# Designing a minibinder against a histidine phosphatase family protein

The target was a histidine phosphatase family protein from Eubacteriales Family XIII. Incertae Sedis.

Target sequence: MHWRYCRLLSSDLRTGHPCKPYNWRNFNMNRILLIRHGSTPGNMQKRYIGITDEALSPEGMAQIRELSSELMSEQNYQNKQMDRIIVSPLKRAVQSAEILFPERLLITEDSLRETNFGIFEGKNAREISEDPLLQEKYSAWLDSMCQSPVPGGDSIEQFKEATCRAFLGQVSYLEEGESAAFVIHGGSIMAIMERFGFPHHDYYYYHVDNGKFIECLWDGTTLEITGGALCS

Starting binder: MSLREQVKELIKRARKSLRRIFGDEFDDIIDEFEDIANDDDVSDEDLEELLEIMQFLQSKLRNFFSSVYTGSQ

Predicted complex (target, then binder):
Amino acid sequence: MHWRYCRLLSSDLRTGHPCKPYNWRNFNMNRILLIRHGSTPGNMQKRYIGITDEALSPEGMAQIRELSSELMSEQNYQNKQMDRIIVSPLKRAVQSAEILFPERLLITEDSLRETNFGIFEGKNAREISEDPLLQEKYSAWLDSMCQSPVPGGDSIEQFKEATCRAFLGQVSYLEEGESAAFVIHGGSIMAIMERFGFPHHDYYYYHVDNGKFIECLWDGTTLEITGGALCS
Amino acid sequence: MSLREQVKELIKRARKSLRRIFGDEFDDIIDEFEDIANDDDVSDEDLEELLEIMQFLQSKLRNFFSSVYTGSQ
């Protein structure tokens, strides 16, 4: 009887923890925003959208306009003055950045694109289930926690390595006290945060929804979360 | 595979997945499931119920991993 009501069955599969607020002594570090683009039509249909270059959906644009209200409020004026705006080359990321940072120079970083989902690109679970051979590969992939190779797709390890190298390259341009916003993808955020986050957590801990962000302080080695979606 | 073996396999997979998401937060609950699965005195009816619980959890975990990449509301 008792184990039938365990807290696991009643809980959401979500992450979060208390965060330290920004303060003046952090002036000598780099303030980093990691922003996941707004939803696309494929995202709204639970499709795998990696290299598939979709624009924002109406819902995605609304998500980003709401995020803009949060980030660009009077008390957050410093977000209007981000020193560098780095974006994925994909339409959904560029459009999100244009809404958030109007009239700003966007620095495109090709290696911050989303992973290629190979044979799953553009498909949802229902469409996959209509092909028994595709469904077999999909079930195995999910059971590997999405770590196993996908035919025609990127290696997750190569994706993480390229993403983290690109992040390091971009933050290397920041002078002490400067800030950067990264308008990128869920996989990209998780890869960066798994590698550099402090305290360390595993890759999937850092999952954030479309149109959400993580605020961090970069000390040249680690990212400490100070705000955003993973703050409860 | 036997019923007990099926339950044990799902428990092993669930522990690995939950650790990847939450660290050790659910280890105590998974330990309880493992104790039930290892208890020779547990009835087949109770093992079938645990199997159903573990299959539901597997479905939730599969949905989580899918939603990480496909997006959600």

Nothing here was measured; every structure and outcome is a prediction.

## Round 1: S59A + R62E

With S59A + R62E in its third helix, the binder ranked far lower than the starting design, which remained the baseline. S59 had no stable partner, but R62 had rested on target L142 and formed a salt bridge with target D143. The variant could not be placed reliably, so repulsion between the new glutamate and D143 is only a plausible explanation.

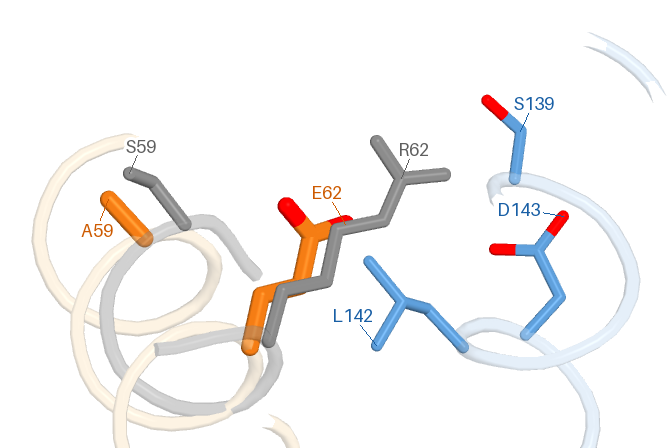
S59A + R62E near target S139, L142 and D143, with old side chains gray, new ones orange and target residues blue. Only one of the repeated predictions is pictured each time, with dashes for its possible hydrogen bonds; some don't hold up in repeat predictions, and the text doesn't count them.

## Round 2: R20M

R20M, in the first helix, was predicted to boost binding and became the baseline. Arginine had touched target M145 and formed a salt bridge with target D202. Methionine gave up the charge pairing, kept both neighbors, and reached target Y204, adding a hydrogen bond between the backbones. A flexible, nonpolar side chain apparently suited this patch better.

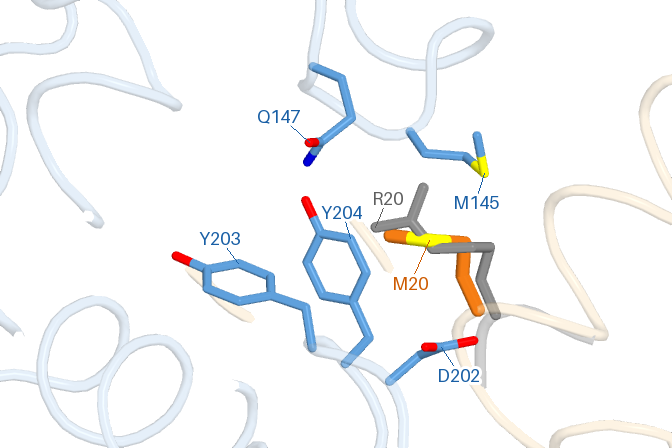
R20M beside target M145, D202 and Y204.

## Round 3: S66V

Predicted affinity held about level with S66V, in the third helix, and the change was not kept. Serine's hydrogen bonds to target Y48 and Y138 gave way to nonpolar contact with target L142, perhaps an even trade.

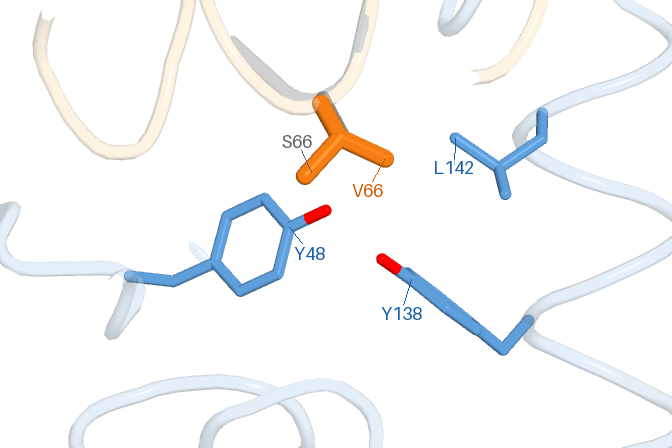
S66V with target Y48, Y138 and L142.

## Round 4: R62I + V68T

R62I + V68T, both in the third helix, badly underperformed in silico, leaving no trustworthy bound structure. Isoleucine could not reproduce arginine's salt bridge to target D143. Threonine introduced a hydroxyl where valine had nestled among target M190, Y204 and H207. Either change could have been responsible.

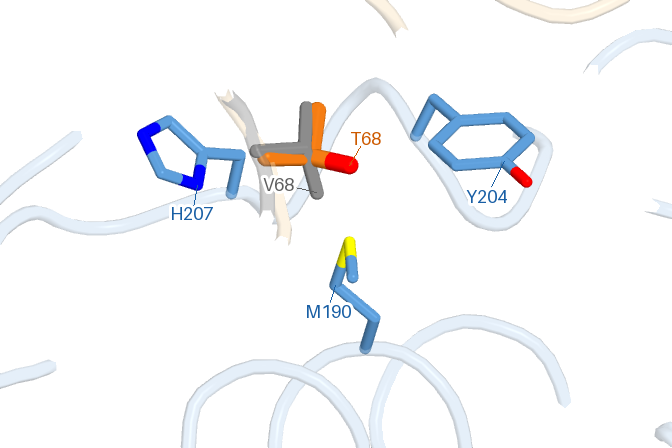
V68T among target M190, Y204 and H207.

## Round 5: T70D + S72K

Predicted affinity decreased sharply with T70D + S72K. At the end of the third helix, T70 had lain against target K46, R47 and Y48, its backbone hydrogen bonded to target N43. Aspartate retained only K46, despite the positive charges nearby. In the binder's tail, K72 merely grazed target D209, to which serine had hydrogen bonded. Opposite charges seemingly could not make up for lost fit.

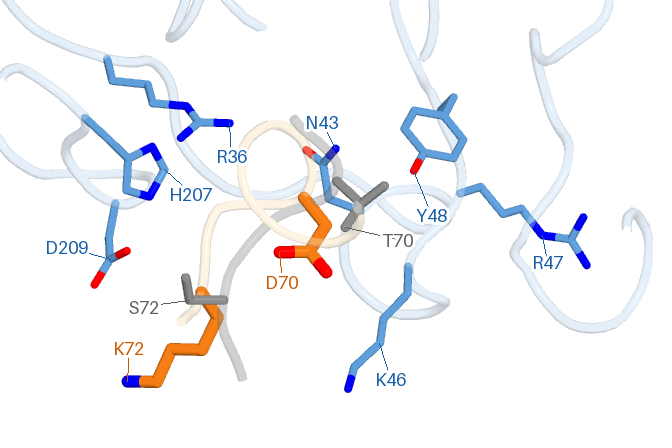
T70D + S72K near target N43, K46, R47, Y48 and D209.

## Round 6: M20R + F64Y

M20R + F64Y ranked lower than the baseline. The restored arginine lost contact with target Y204 and sat near the like charge of target K160. In the third helix, F64 had touched target L13, Y204 and H207; tyrosine leaned only on L13, while hydrogen bonding to the Y204 backbone. Since undoing R20M might explain the drop, the tyrosine's own effect stayed unclear.

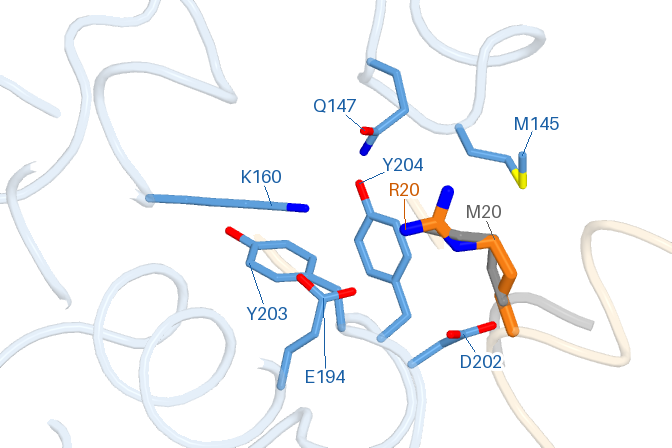
M20R with target M145, K160, D202 and Y204.

## Round 7: F22W + R62K

The pair F22W + R62K was predicted to diminish binding. In the first helix, tryptophan covered target L13, R14 and T15, just as phenylalanine had. Lysine preserved the salt bridge to target D143 but lost target L142, and binder M20 lost its backbone bond to target Y204. Charge alone may not have sufficed at position 62, though the bulkier ring could also have been the cause.

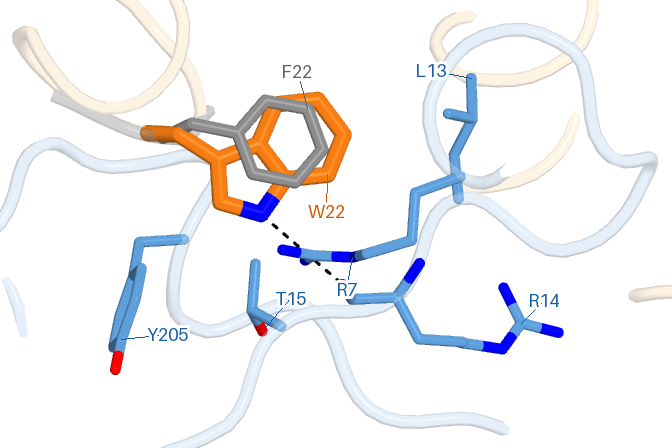
F22W against target L13, R14 and T15.

## Round 8: M20R + F56K

M20R + F56K underperformed in silico. Arginine recovered its salt bridge to target D202 but again left target Y204. In the third helix, F56 had rested on target L9, which lysine hardly reached. Both changes put charge where nonpolar contact had been, a likely cost that could not be divided between them.

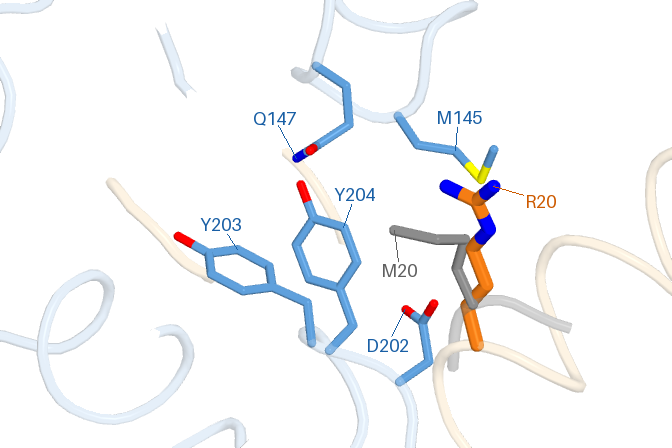
M20R near target M145, D202 and Y204.

## Round 9: S17T + L18I

Predicted affinity decreased with S17T + L18I in the first helix. Position 17 still touched target M145, and position 18 still touched target L8, so those contacts did not explain the result. Both new side chains branch near the backbone, which helices tolerate less well, and that may relate to the lost backbone bond between binder M20 and target Y204.

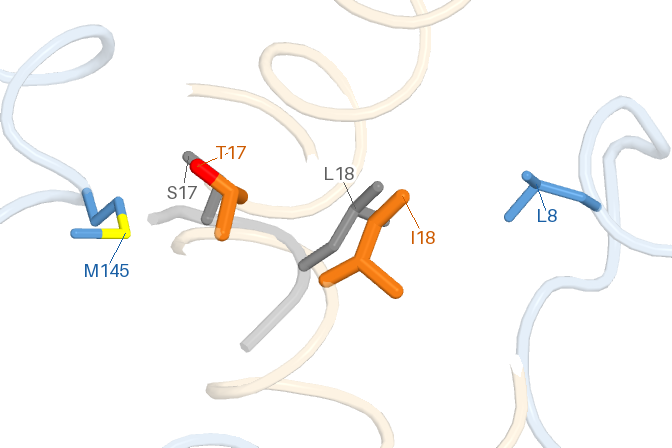
S17T + L18I with target L8 and M145.

## Round 10: I21L + D28N

The design carrying I21L + D28N ranked lower. In the first helix, I21 had only skimmed the target, and leucine gained a backbone hydrogen bond to target R14. In the second helix, however, neutral asparagine gave up aspartate's salt bridge to target R4. That loss may have outweighed the gain, especially as binder M20 again lost its backbone bond to target Y204.

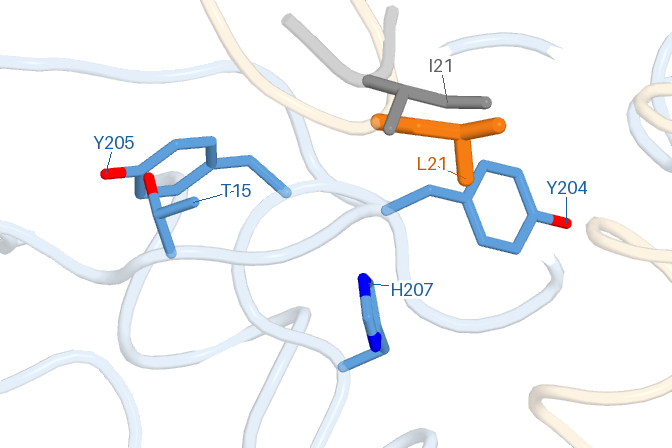
I21L near target T15, Y204 and Y205.

## Round 11: R62H + S66V

R62H + S66V outperformed the baseline in silico, and both changes joined R20M. Histidine stayed against target L142 and replaced the salt bridge to target D143 with a hydrogen bond. Valine lost serine's hydrogen bonds and only brushed target Y48, Y138 and L142, while binder F65 gained target C146. Because S66V alone had made little difference, the gain probably came from histidine, by itself or together with valine. Its compact, polar ring seemed to suit both the leucine and the aspartate.

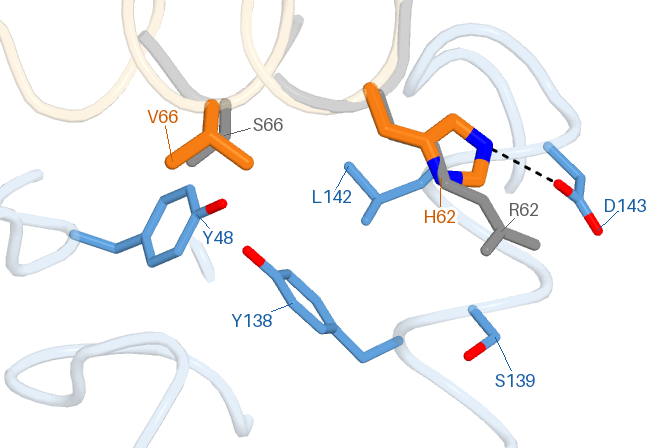
R62H + S66V with target Y48, Y138, L142 and D143.

## Round 12: F33L + F64M

F33L + F64M was predicted to diminish binding greatly. In the second helix, leucine maintained phenylalanine's contact with target Y5. Methionine at 64, by contrast, scarcely reached target L13 and let go of target Y204 and H207. The contacts pointed toward the missing ring at 64, although neither change was tried alone.

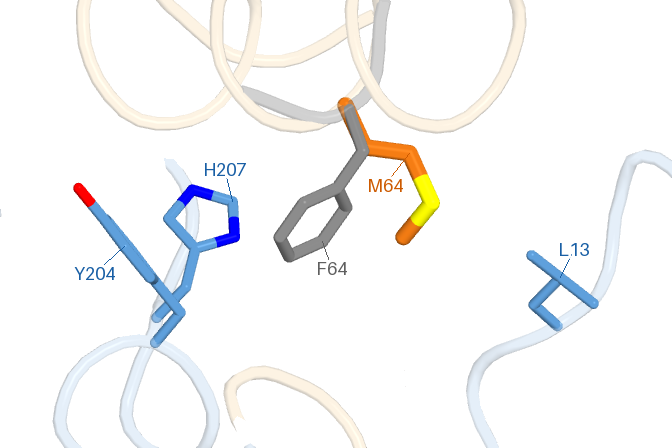
F64M beside target L13, Y204 and H207.

## Round 13: V68M + Y69H

With V68M + Y69H, late in the third helix, the design ranked far lower. Methionine kept target Y204 and H207 but lost valine's contact with target M190 and its backbone hydrogen bond to target R36. Histidine retained tyrosine's partners, target Y48, F117, C146 and Y204, and added W141. A poor fit of the longer side chain at 68 seemed plausible, but the smaller ring at 69 may have contributed.

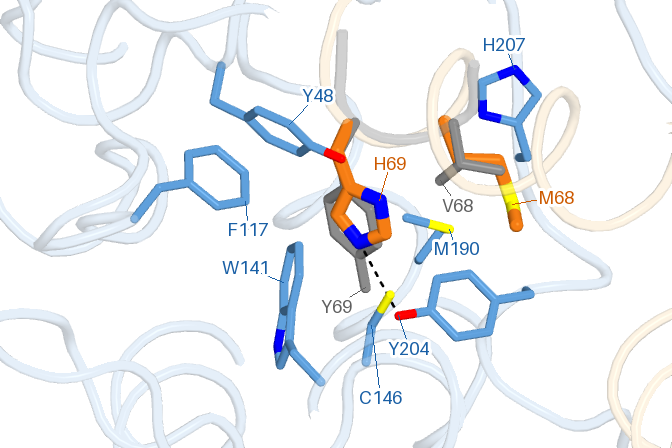
V68M + Y69H among target Y48, F117, W141, M190, Y204 and H207.

## Round 14: F22Y + Q58R

Predicted affinity increased with F22Y + Q58R, and both changes entered the baseline. F22 had been touching target L13 and T15; tyrosine also lay against target R14 and hydrogen bonded to its backbone. In the third helix, Q58 had hardly met target D143, whereas arginine formed a salt bridge with it. Each change added a polar interaction, and either or both could have helped.

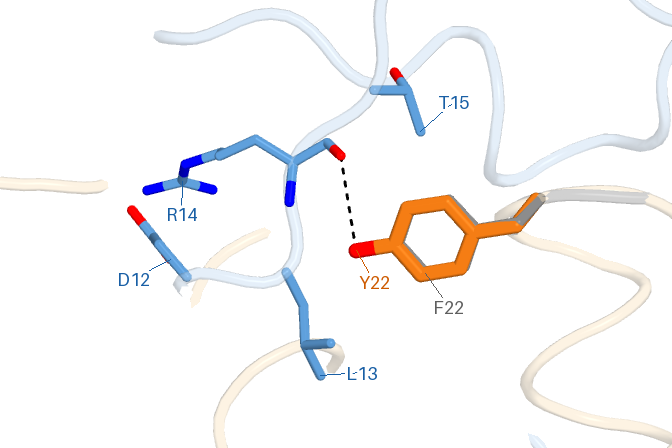
F22Y against target L13, R14 and T15.

## Round 15: F26Y

F26Y, in the second helix, ranked about even with the baseline and was left out. Phenylalanine had touched target L8, while tyrosine found no lasting partner, suggesting that this particular contact contributed little.

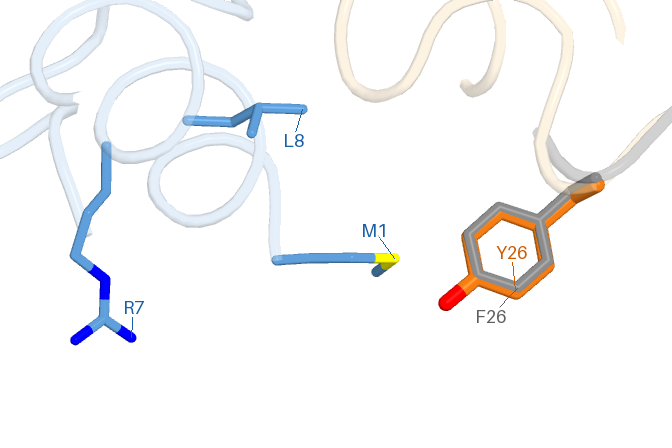
F26Y near target M1, R7 and L8.

## Round 16: I53F + F56Q

I53F + F56Q left predicted binding essentially unchanged, so the baseline stood. Both third-helix residues had rested on target L9. The larger F53 also spread onto target Y5 and L8, while Q56 nearly lost L9. A gain and a loss may have canceled.

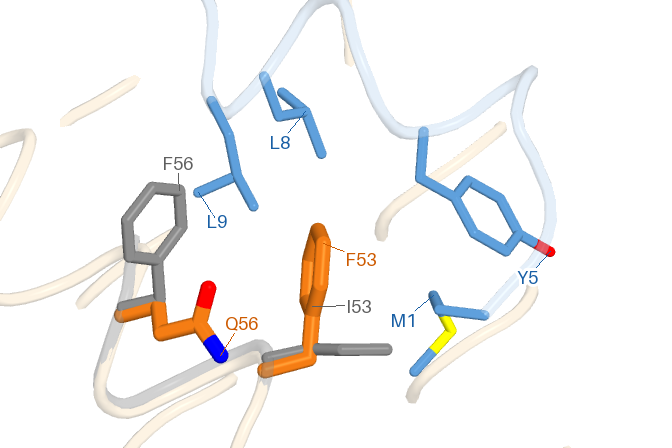
I53F + F56Q with target Y5, L8 and L9.

## Round 17: F56Q + S72D

F56Q + S72D roughly matched the baseline in silico and was not adopted. This time glutamine kept the contact with target L9, suggesting that the ring at 56 was dispensable. S72 had no stable partner in this baseline, and aspartate settled against target D209 despite their like charges, with no evident net penalty.

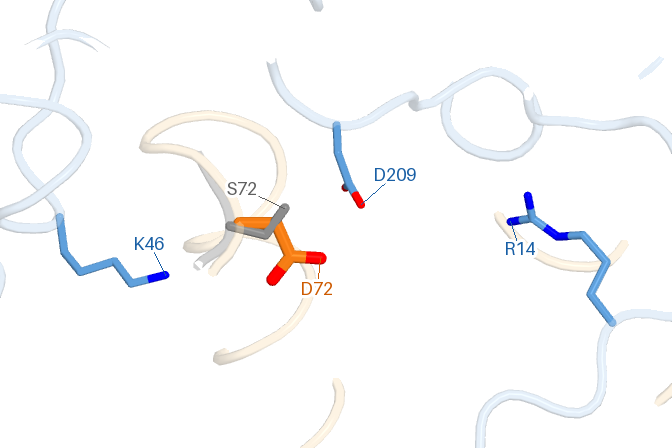
S72D near target R14, K46 and D209.

## Round 18: S17Y + V68Q

Predicted affinity decreased steeply with S17Y + V68Q, and no dependable bound arrangement emerged. The small S17 had sat against target M145, where tyrosine may have been too bulky. Glutamine brought a longer, polar side chain to valine's place among target M190, Y204 and H207. Without a reliable structure, both explanations remained tentative.

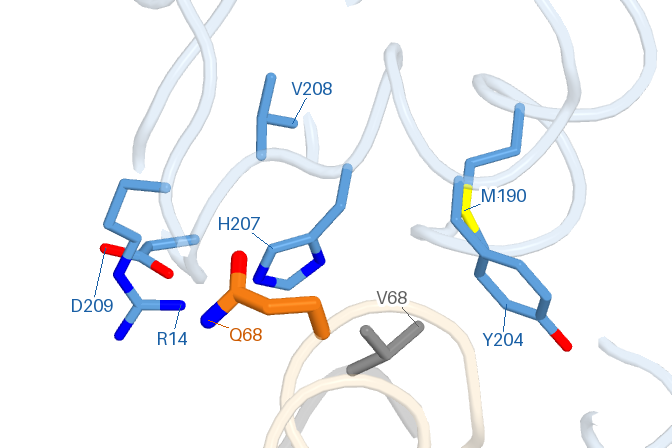
V68Q laid onto the earlier design's pose, near target M190, Y204 and H207.

## The final design: R20M + F22Y + Q58R + R62H + S66V

The best design came from round 14. It ranked far higher than the start, and its interface was predicted with confidence.

Final binder: MSLREQVKELIKRARKSLRMIYGDEFDDIIDEFEDIANDDDVSDEDLEELLEIMQFLRSKLHNFFVSVYTGSQ

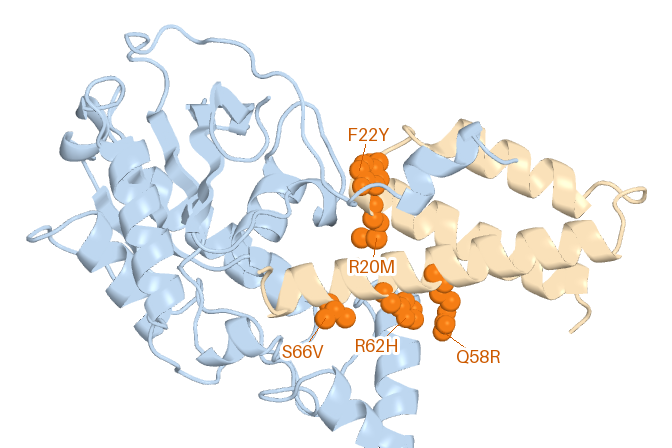
The whole final complex, with the target pale blue, the binder pale orange and side chains that differ from the start as orange spheres.

## What this target wants from a binder

The predictions favored preserving the end of the binder's third helix. There, aromatic F64, F65 and Y69 and the small, nonpolar V68 gathered around target Y204, while T70 met target N43 and K46 through Y48. Every variant that altered position 64, 68, 69 or 70 ranked lower, though each carried a second change.

Around this core, they favored methionine over arginine at binder position 20, against target M145 and Y204. At 62 they favored histidine, tried alongside V66, which both touched target L142 and hydrogen bonded to target D143. Tyrosine at 22 and arginine at 58 were favored as a pair, reaching the target's R14 backbone and D143 respectively. Binder positions 26, 53, 56 and 66 appeared more tolerant.

The predictions argued against an acidic or purely nonpolar residue at binder position 62, a longer or polar one at 68, loss of the ring at 64, and aspartate at 70, all inferred from paired changes. Above all, they favored adding polar interactions while keeping the close nonpolar fit around target Y204.